The surface this binder covers is mostly helical, with a greasy middle and an acidic edge. Leucines, phenylalanines and a valine offer places for nonpolar side chains to settle, while glutamates and aspartates run alongside them and into a neighboring loop. The surface belongs to a carrier domain-containing protein from Acidobacteriota, and the sequence here may be just one domain of it.

The target: MSCATRPQKEMPMRTLEQTTDEILNLTATHFKVPRAELAPNDDFFKKLGIDSLQALELLTRLENHFGIELPDYELQGVTDFRTLANRIQSRL

The starting design, a minibinder of 92 residues: SEEEFREAFRSFGVEGFRRFLRLYARLKRRDPRAAAEIKREFFAGFDERRGELSPEEARRFIRRLLRIFRELRDSGLPEEAEEFIRELRRRL

Predicted starting complex, target first:
């Protein structure tokens, strides 16, 4: 029987796997593509045929969903969902 | 040339925008009309994408782009970066 029930804000609410899955689901919804077509190792630029502005738009939605803001330096070299998920996870 | 812009514009963070702006500056010297078209397409895409964001999300998106282009202005691309900064500020 759970008395405290909900994780505290300072405790991780998600595993990395859960964060990755949420990112892939939100991405699929945002770009209107089948979720099954997306995998953690996909380069989202190439897989989705999107440009840097579309990627930053998606990032803005993800930041709102997760309640975080990634510093600009965390975006350097990020092209795949797994790497993005790691950066987001470190801020949760 | 247009393919080079698309390739440069498929990277997160400052370095992707740095490559984009360097190509823009080089093109502007040789074919100002083509450069103007590239800039127009950048902002047309921007305006289309931001329409799916809430006002708060749109402001965060614009502020991130401003930080990126200000960094580029300060690190060796002042004239071209300022062009993009001016256009971004109008949208804030």
């Amino acid at each position: 029987m759970s008395c405290a029930t909900r994780p505290q804000k300072e405790m991780p609410m998600r595993t990395l796997e859960q964060t990755t899955d949420e990112i892939l689901n939100l991405t699929a919804t945002h770009f209107k593509v089948p979720r099954a077509e997306l995998a953690p190792n996909d380069d989202f630029f190439k897989k989705l045929g999107i440009d840097s502005l579309q990627a930053l738009e998606l990032l803005t939605r993800l930041e709102n969903h997760f309640g975080i803001e990634l510093p600009d330096y965390e975006l350097q070299g990020v092209t795949d969902f797994r790497t993005l998920a790691n950066r987001i996870q470190s801020r949760l | 040339s247009e393919e080079e812009f698309r390739e440069a514009f498929r990277s997160f963070g400052v370095e992707g925008f740095r490559r984009f702006l360097r190509l823009y500056a080089r093109l502007k010297r040789r074919d100002p009309r083509a450069a103007a078209e590239i800039k127009r397409e950048f902002f047309a895409g921007f305006d289309e994408r931001r329409g799916e964001l809430s006002p708060e999300e749109a402001r965060r998106f614009i502020r991130r782009l401003l930080r990126i282009f200000r960094e580029l202005r300060d690190s060796g691309l002042p004239e071209e970066a300022e062009e993009f900064i001016r256009e971004l500020r109008r949208r804030l």

All the structures and outcomes here are computed, and none is confirmed by experiment. Each mutant makes one swap in the template, meaning the best design so far. At the start, the binder meets the target mainly through an early loop and its second, third and fourth helices.

F17L shrinks a phenylalanine in the binder's second helix that rests against the target's S52 and L56. The predicted verdict on binding is unfavorable. The leucine only grazes L56, and the binder's R64 also loses contact with the target's L75. The smaller side chain probably cannot span the gap that the ring fills, so the template keeps F17.

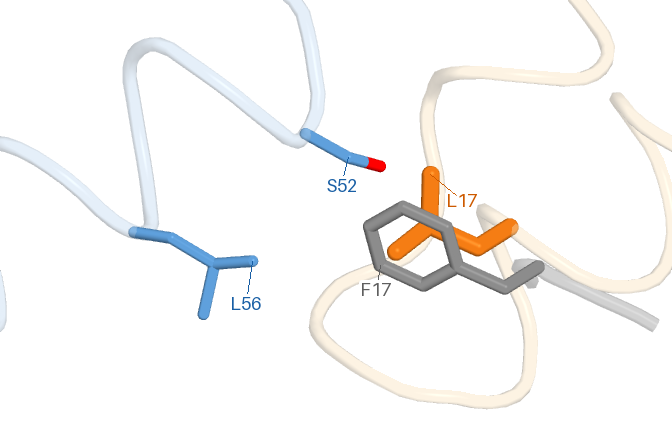
F17L beside target residues S52 and L56, with the old side chain in gray, the new one in orange and the target's residues in blue. Each close-up shows one of several predicted models, with close polar atoms joined by dashes; the description keeps to bonds found in a majority of the models.

F12L makes the same substitution in the binder's early loop, where the phenylalanine sits in a nonpolar pocket formed by the target's F44, F45, A55, L56, L59, L75 and V78. What this mutant does to modelled binding is improve it. The leucine keeps A55, L56, L75 and V78 and lets go of the rest. Lost contacts hardly explain a gain, but a compact, branched side chain may fit the pocket with less strain than a rigid ring. F12L becomes part of the template.

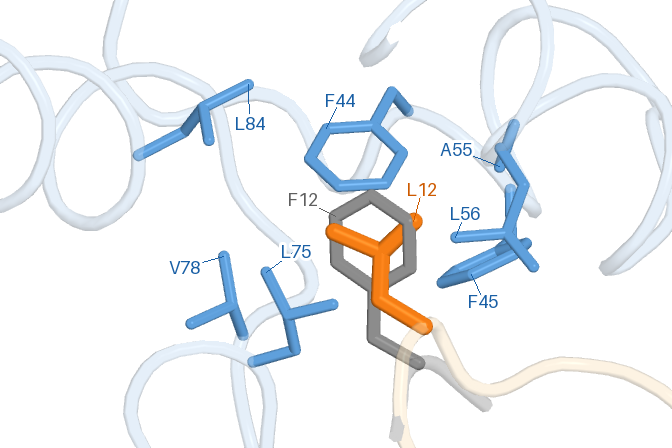
F12L among target residues F44, F45, A55, L56, L75, V78 and L84.

R64M replaces an arginine in the binder's fourth helix. That arginine forms salt bridges with the target's E63 and D72, donates a hydrogen bond to the backbone of L70 and lies against L75. There is reason to expect that the swap makes binding far weaker. The mutant cannot be placed on the target with any confidence, so it has no new contacts to describe. Methionine is long but uncharged, and presumably leaves the acidic groups and the backbone oxygen without a partner. R64 stays.

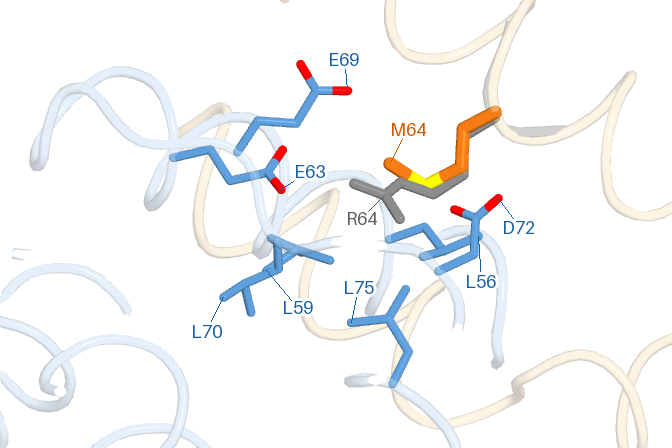
R64M laid onto the template's pose, near target residues including E63, L70, D72 and L75.

L12H returns to the binder's loop, where the leucine touches the target's A55, L56, L75 and V78. As a result of this swap, predicted affinity drops steeply. The histidine reaches only F45 and V78, and contacts fall away elsewhere, including the one between binder F9 and target L53. A polar ring is probably a poor guest in a pocket that accepts both phenylalanine and leucine. The template keeps L12.

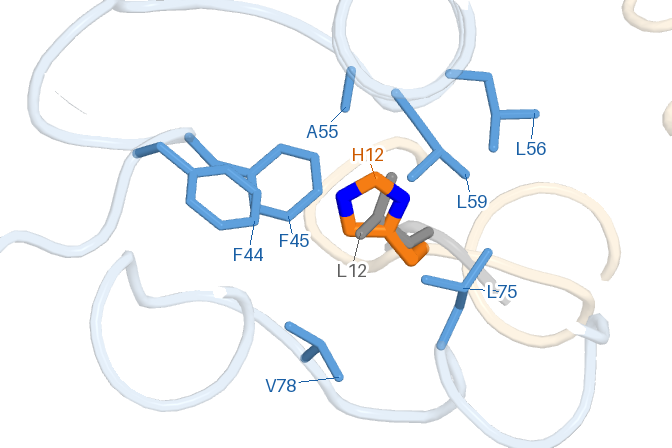
L12H among target residues F44, F45, A55, L56, L59, L75 and V78.

R50A trims an arginine in the binder's third helix that has no lasting contact with the target. Looking at this swap, the computed verdict is favorable. The alanine makes no lasting contact either, so the interface does not explain the result. Alanine suits helices well and might steady this one, though that is a guess. R50A joins F12L in the template.

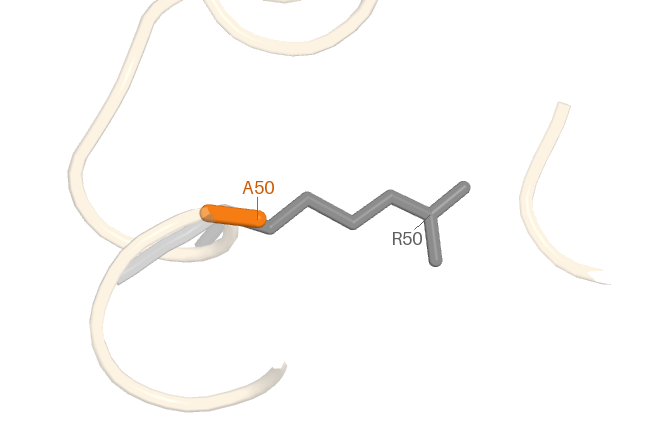
R50A on the binder, with no target residue close enough to be drawn.

R67K exchanges one positive side chain for another in the binder's fourth helix, where the arginine pairs with the target's D72. Relative to the template, the mutant greatly reduces predicted binding. The lysine finds no steady partner, and although the binder's R64 and L65 both pick up the target's L56, that does not make up the difference. Charge alone seems insufficient here. Arginine's longer reach and broad, flat tip are probably what let the salt bridge form. The swap is dropped.

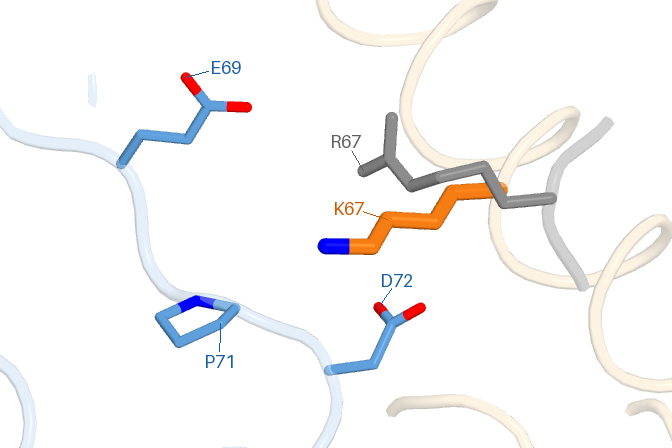
R67K near target residues E69, P71 and D72.

G45Y puts a tyrosine into the binder's third helix, in place of a glycine that only brushes the target's L53. The expectation is that it makes binding weaker. The tyrosine does form hydrogen bonds with the target's D51 and Q54, and it leans on both as well as on L53, but the binder's R49 loses its contact with Q54. The large ring may be crowding a useful neighbor, which would explain how a design can gain contacts and still rank lower. G45 remains.

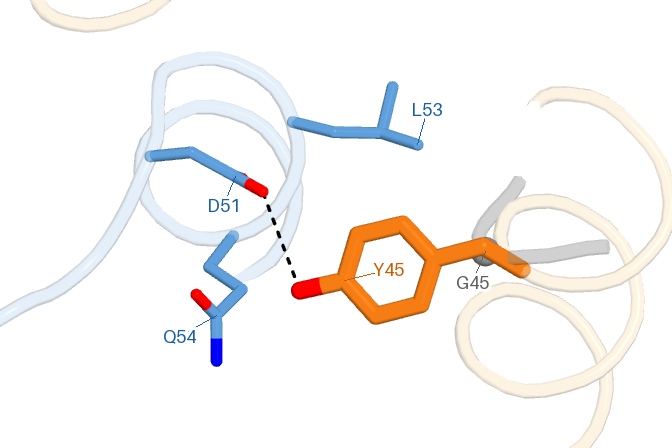
G45Y beside target residues D51, L53 and Q54.

R49N changes that neighbor, one turn along the same binder helix. The arginine lies across the target's Q54 and E57 and forms a salt bridge with the latter. With this swap, modelled affinity decreases sharply. The asparagine still touches target E57, but both the salt bridge and the Q54 contact are gone. Short and neutral, it likely supplies neither the reach nor the charge this spot calls for. The template keeps R49.

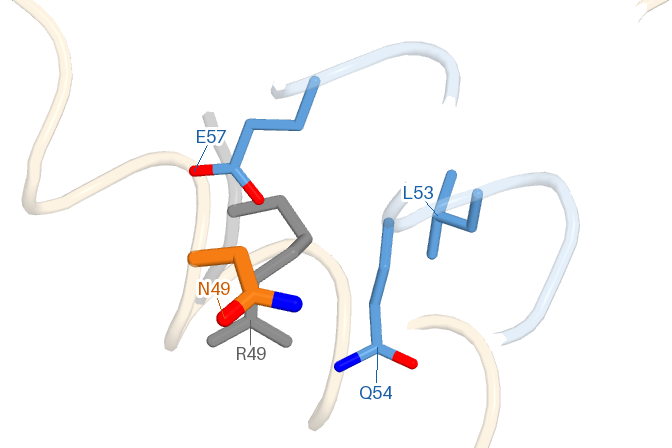
R49N beside target residues L53, Q54 and E57.

R64K puts lysine in place of the binder arginine that links the target's E63, D72, L75 and the backbone of L70. The predicted verdict is unfavorable. The lysine keeps the salt bridge to E63 and settles against the target's L56 and L59, but gives up the other partners, and the binder's R67 loses its own bridge to D72. The penalty is milder than with methionine, which suggests that positive charge does part of the job and arginine's ability to bond in several directions does the rest. The template is unchanged.

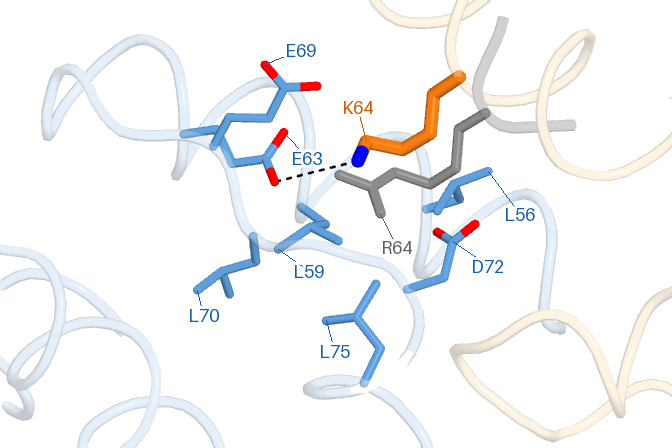
R64K among target residues including L56, L59, E63, L70 and D72.

F9L alters a binder loop residue that lies against the target's D51, S52 and L53 and uses its backbone to hydrogen bond with S52. This mutant improves computed binding over the template. The leucine touches only S52, with the hydrogen bonds intact. Nearby, binder L12 gains the target's F45, and binder V14 and E15 form backbone hydrogen bonds with the target's Q76. A smaller side chain may let the whole loop seat itself better. F9L is carried forward with F12L and R50A.

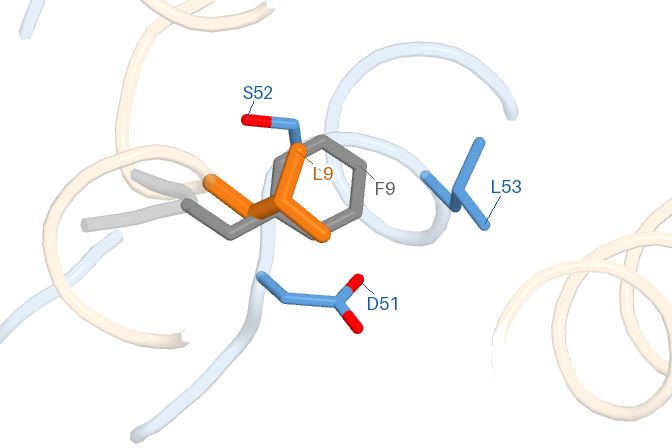
F9L beside target residues D51, S52 and L53.

L65R places a charge in the binder's fourth helix, where a leucine meets the target's L53. There is reason to expect much weaker binding. The arginine shifts to the target's L56, and binder R60 loses contact with target T60. Although the target has plenty of acidic residues, this position faces leucines, and tucking an unpaired charge against them is probably costly. L65 stays.

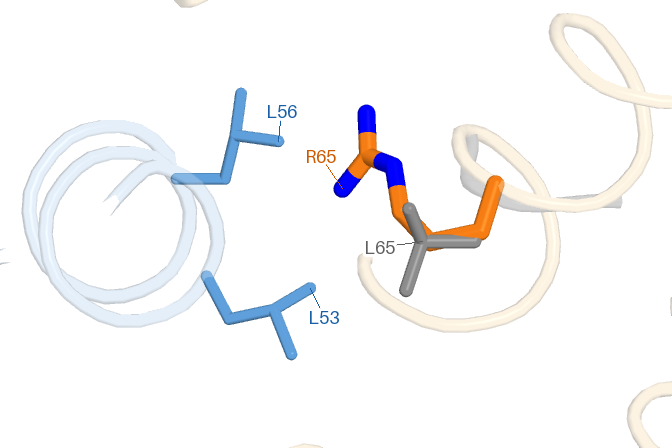
L65R beside target residues L53 and L56.

S11Y enlarges a binder loop serine that makes a backbone hydrogen bond to the target's S52. After this swap, predicted affinity holds about level. The tyrosine keeps that bond, rests on the target's G77 and hydrogen bonds to its backbone, while binder V14 and E15 lose their bonds to target Q76. The gains and losses may simply cancel, and the template keeps S11.

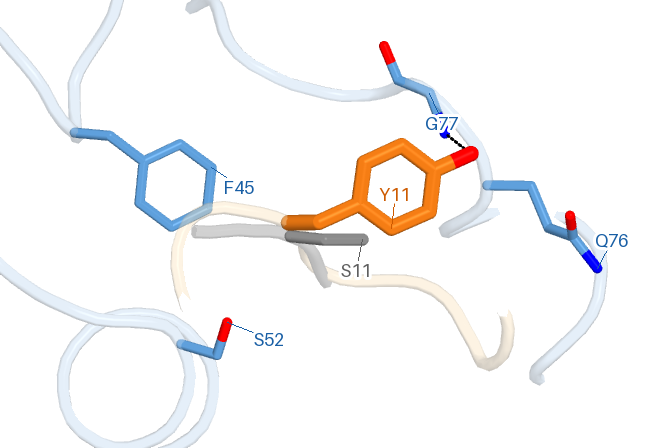
S11Y near target residues F45, S52, Q76 and G77.

F42N puts a small polar side chain in the binder's third helix, replacing a phenylalanine that presses on the target's L53. Looking at this mutant, the modelled verdict is unfavorable. The asparagine scarcely reaches that leucine, and the binder's F46 and R49 lose touch with it too, although binder F17 picks it up. The likely cost is a thinner nonpolar cover over target L53. F42 is retained.

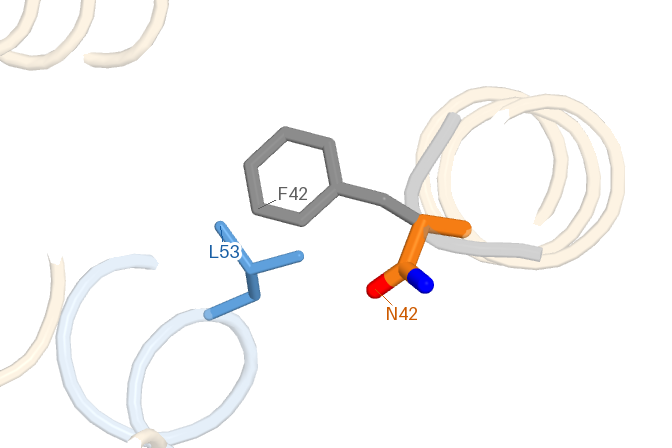
F42N beside target residue L53.

R64M comes up again, now in a template that also carries R50A and F9L. The binder's arginine still bridges the target's E63 and D72, bonds to the backbone of L70 and touches L75. What the swap does to predicted binding is reduce it severely. Once more, no reliable arrangement of the complex emerges. The swaps adopted in between apparently cannot compensate for losing this polar network, and R64 stays.

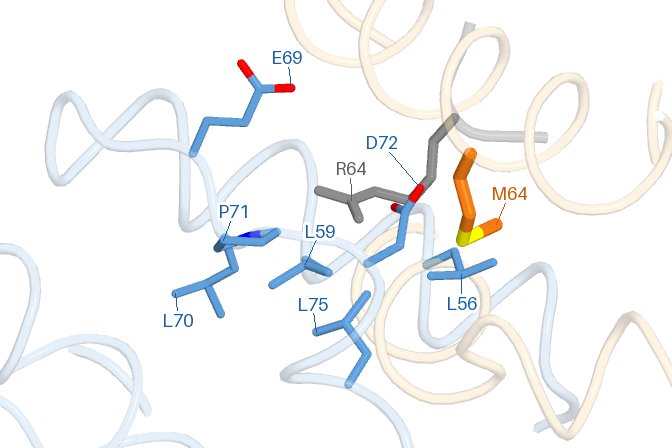
R64M laid onto the template's pose, near target residues including E69, L70, P71, D72 and L75.

V14M lengthens a valine in the binder's second helix that has a backbone hydrogen bond to the target's Q76. Binding is expected to be neither stronger nor weaker. The methionine only skims Q76, and the binder's E15 loses its backbone bond to that residue as well. Together with S11Y, this suggests that the Q76 bonds contribute little on their own. The template keeps V14.

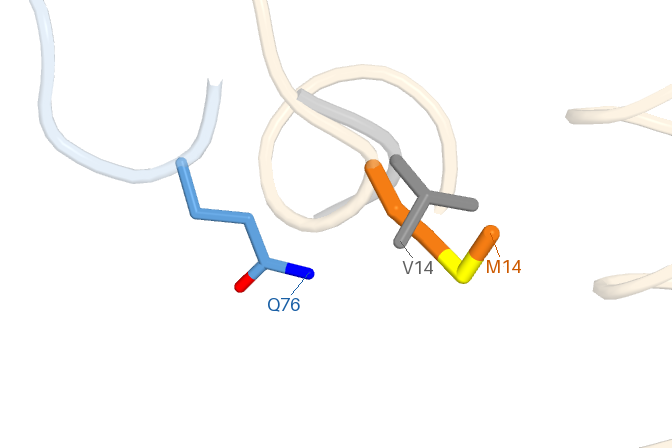
V14M beside target residue Q76.

F46Y adds a hydroxyl to a ring in the binder's third helix that sits on the target's L53. As a result, computed affinity is essentially unchanged. The tyrosine leaves that leucine and just brushes the target's E57, and binder R49 stops resting on either. Meanwhile, the binder's F17 and F61 both gain contact with target L53, so neighboring rings seem to take up the slack. The swap is not kept.

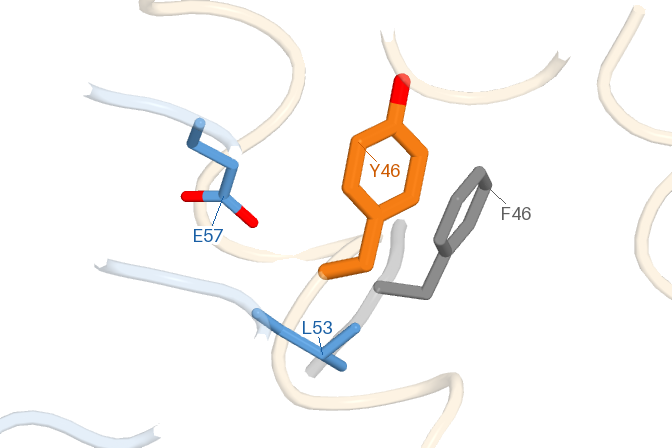
F46Y beside target residues L53 and E57.

The best design overall carries F9L, F12L and R50A. Its predicted binding ranks far above that of the start, and its interface is modelled with confidence.

Its sequence: SEEEFREALRSLGVEGFRRFLRLYARLKRRDPRAAAEIKREFFAGFDERAGELSPEEARRFIRRLLRIFRELRDSGLPEEAEEFIRELRRRL

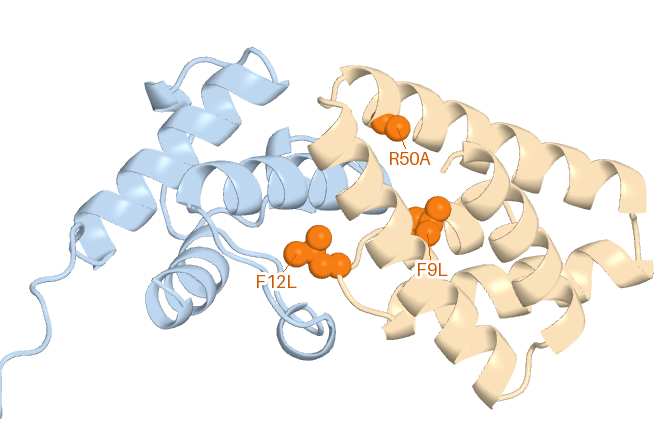
The whole final complex, with the target in pale blue, the binder in pale orange and the side chains that differ from the start as orange spheres.

For this target, the predictions favor arginines along the acidic edge. Binder R64 ties together the target's E63, D72 and L70 backbone, binder R67 pairs with the target's E69 and D72, and binder R49 pairs with the target's E57. Even lysine falls short at positions 64 and 67.

On the greasy part of the surface, they favor nonpolar side chains sized to the spot. Leucine beats phenylalanine at binder positions 9 and 12, in the loop that hydrogen bonds to the target's S52 and fills the pocket beside it. Phenylalanine beats leucine at binder position 17, against the target's L56, while binder F42 and L65 cover the target's L53. Away from the interface, alanine is preferred to arginine at binder position 50, and positions 11, 14 and 46 tolerate the swaps tried without benefiting.

The predictions disfavor shortening or neutralizing those three arginines, putting polar or charged side chains at binder positions 12, 42 or 65, and adding a bulky ring at position 45, even one that makes new contacts of its own.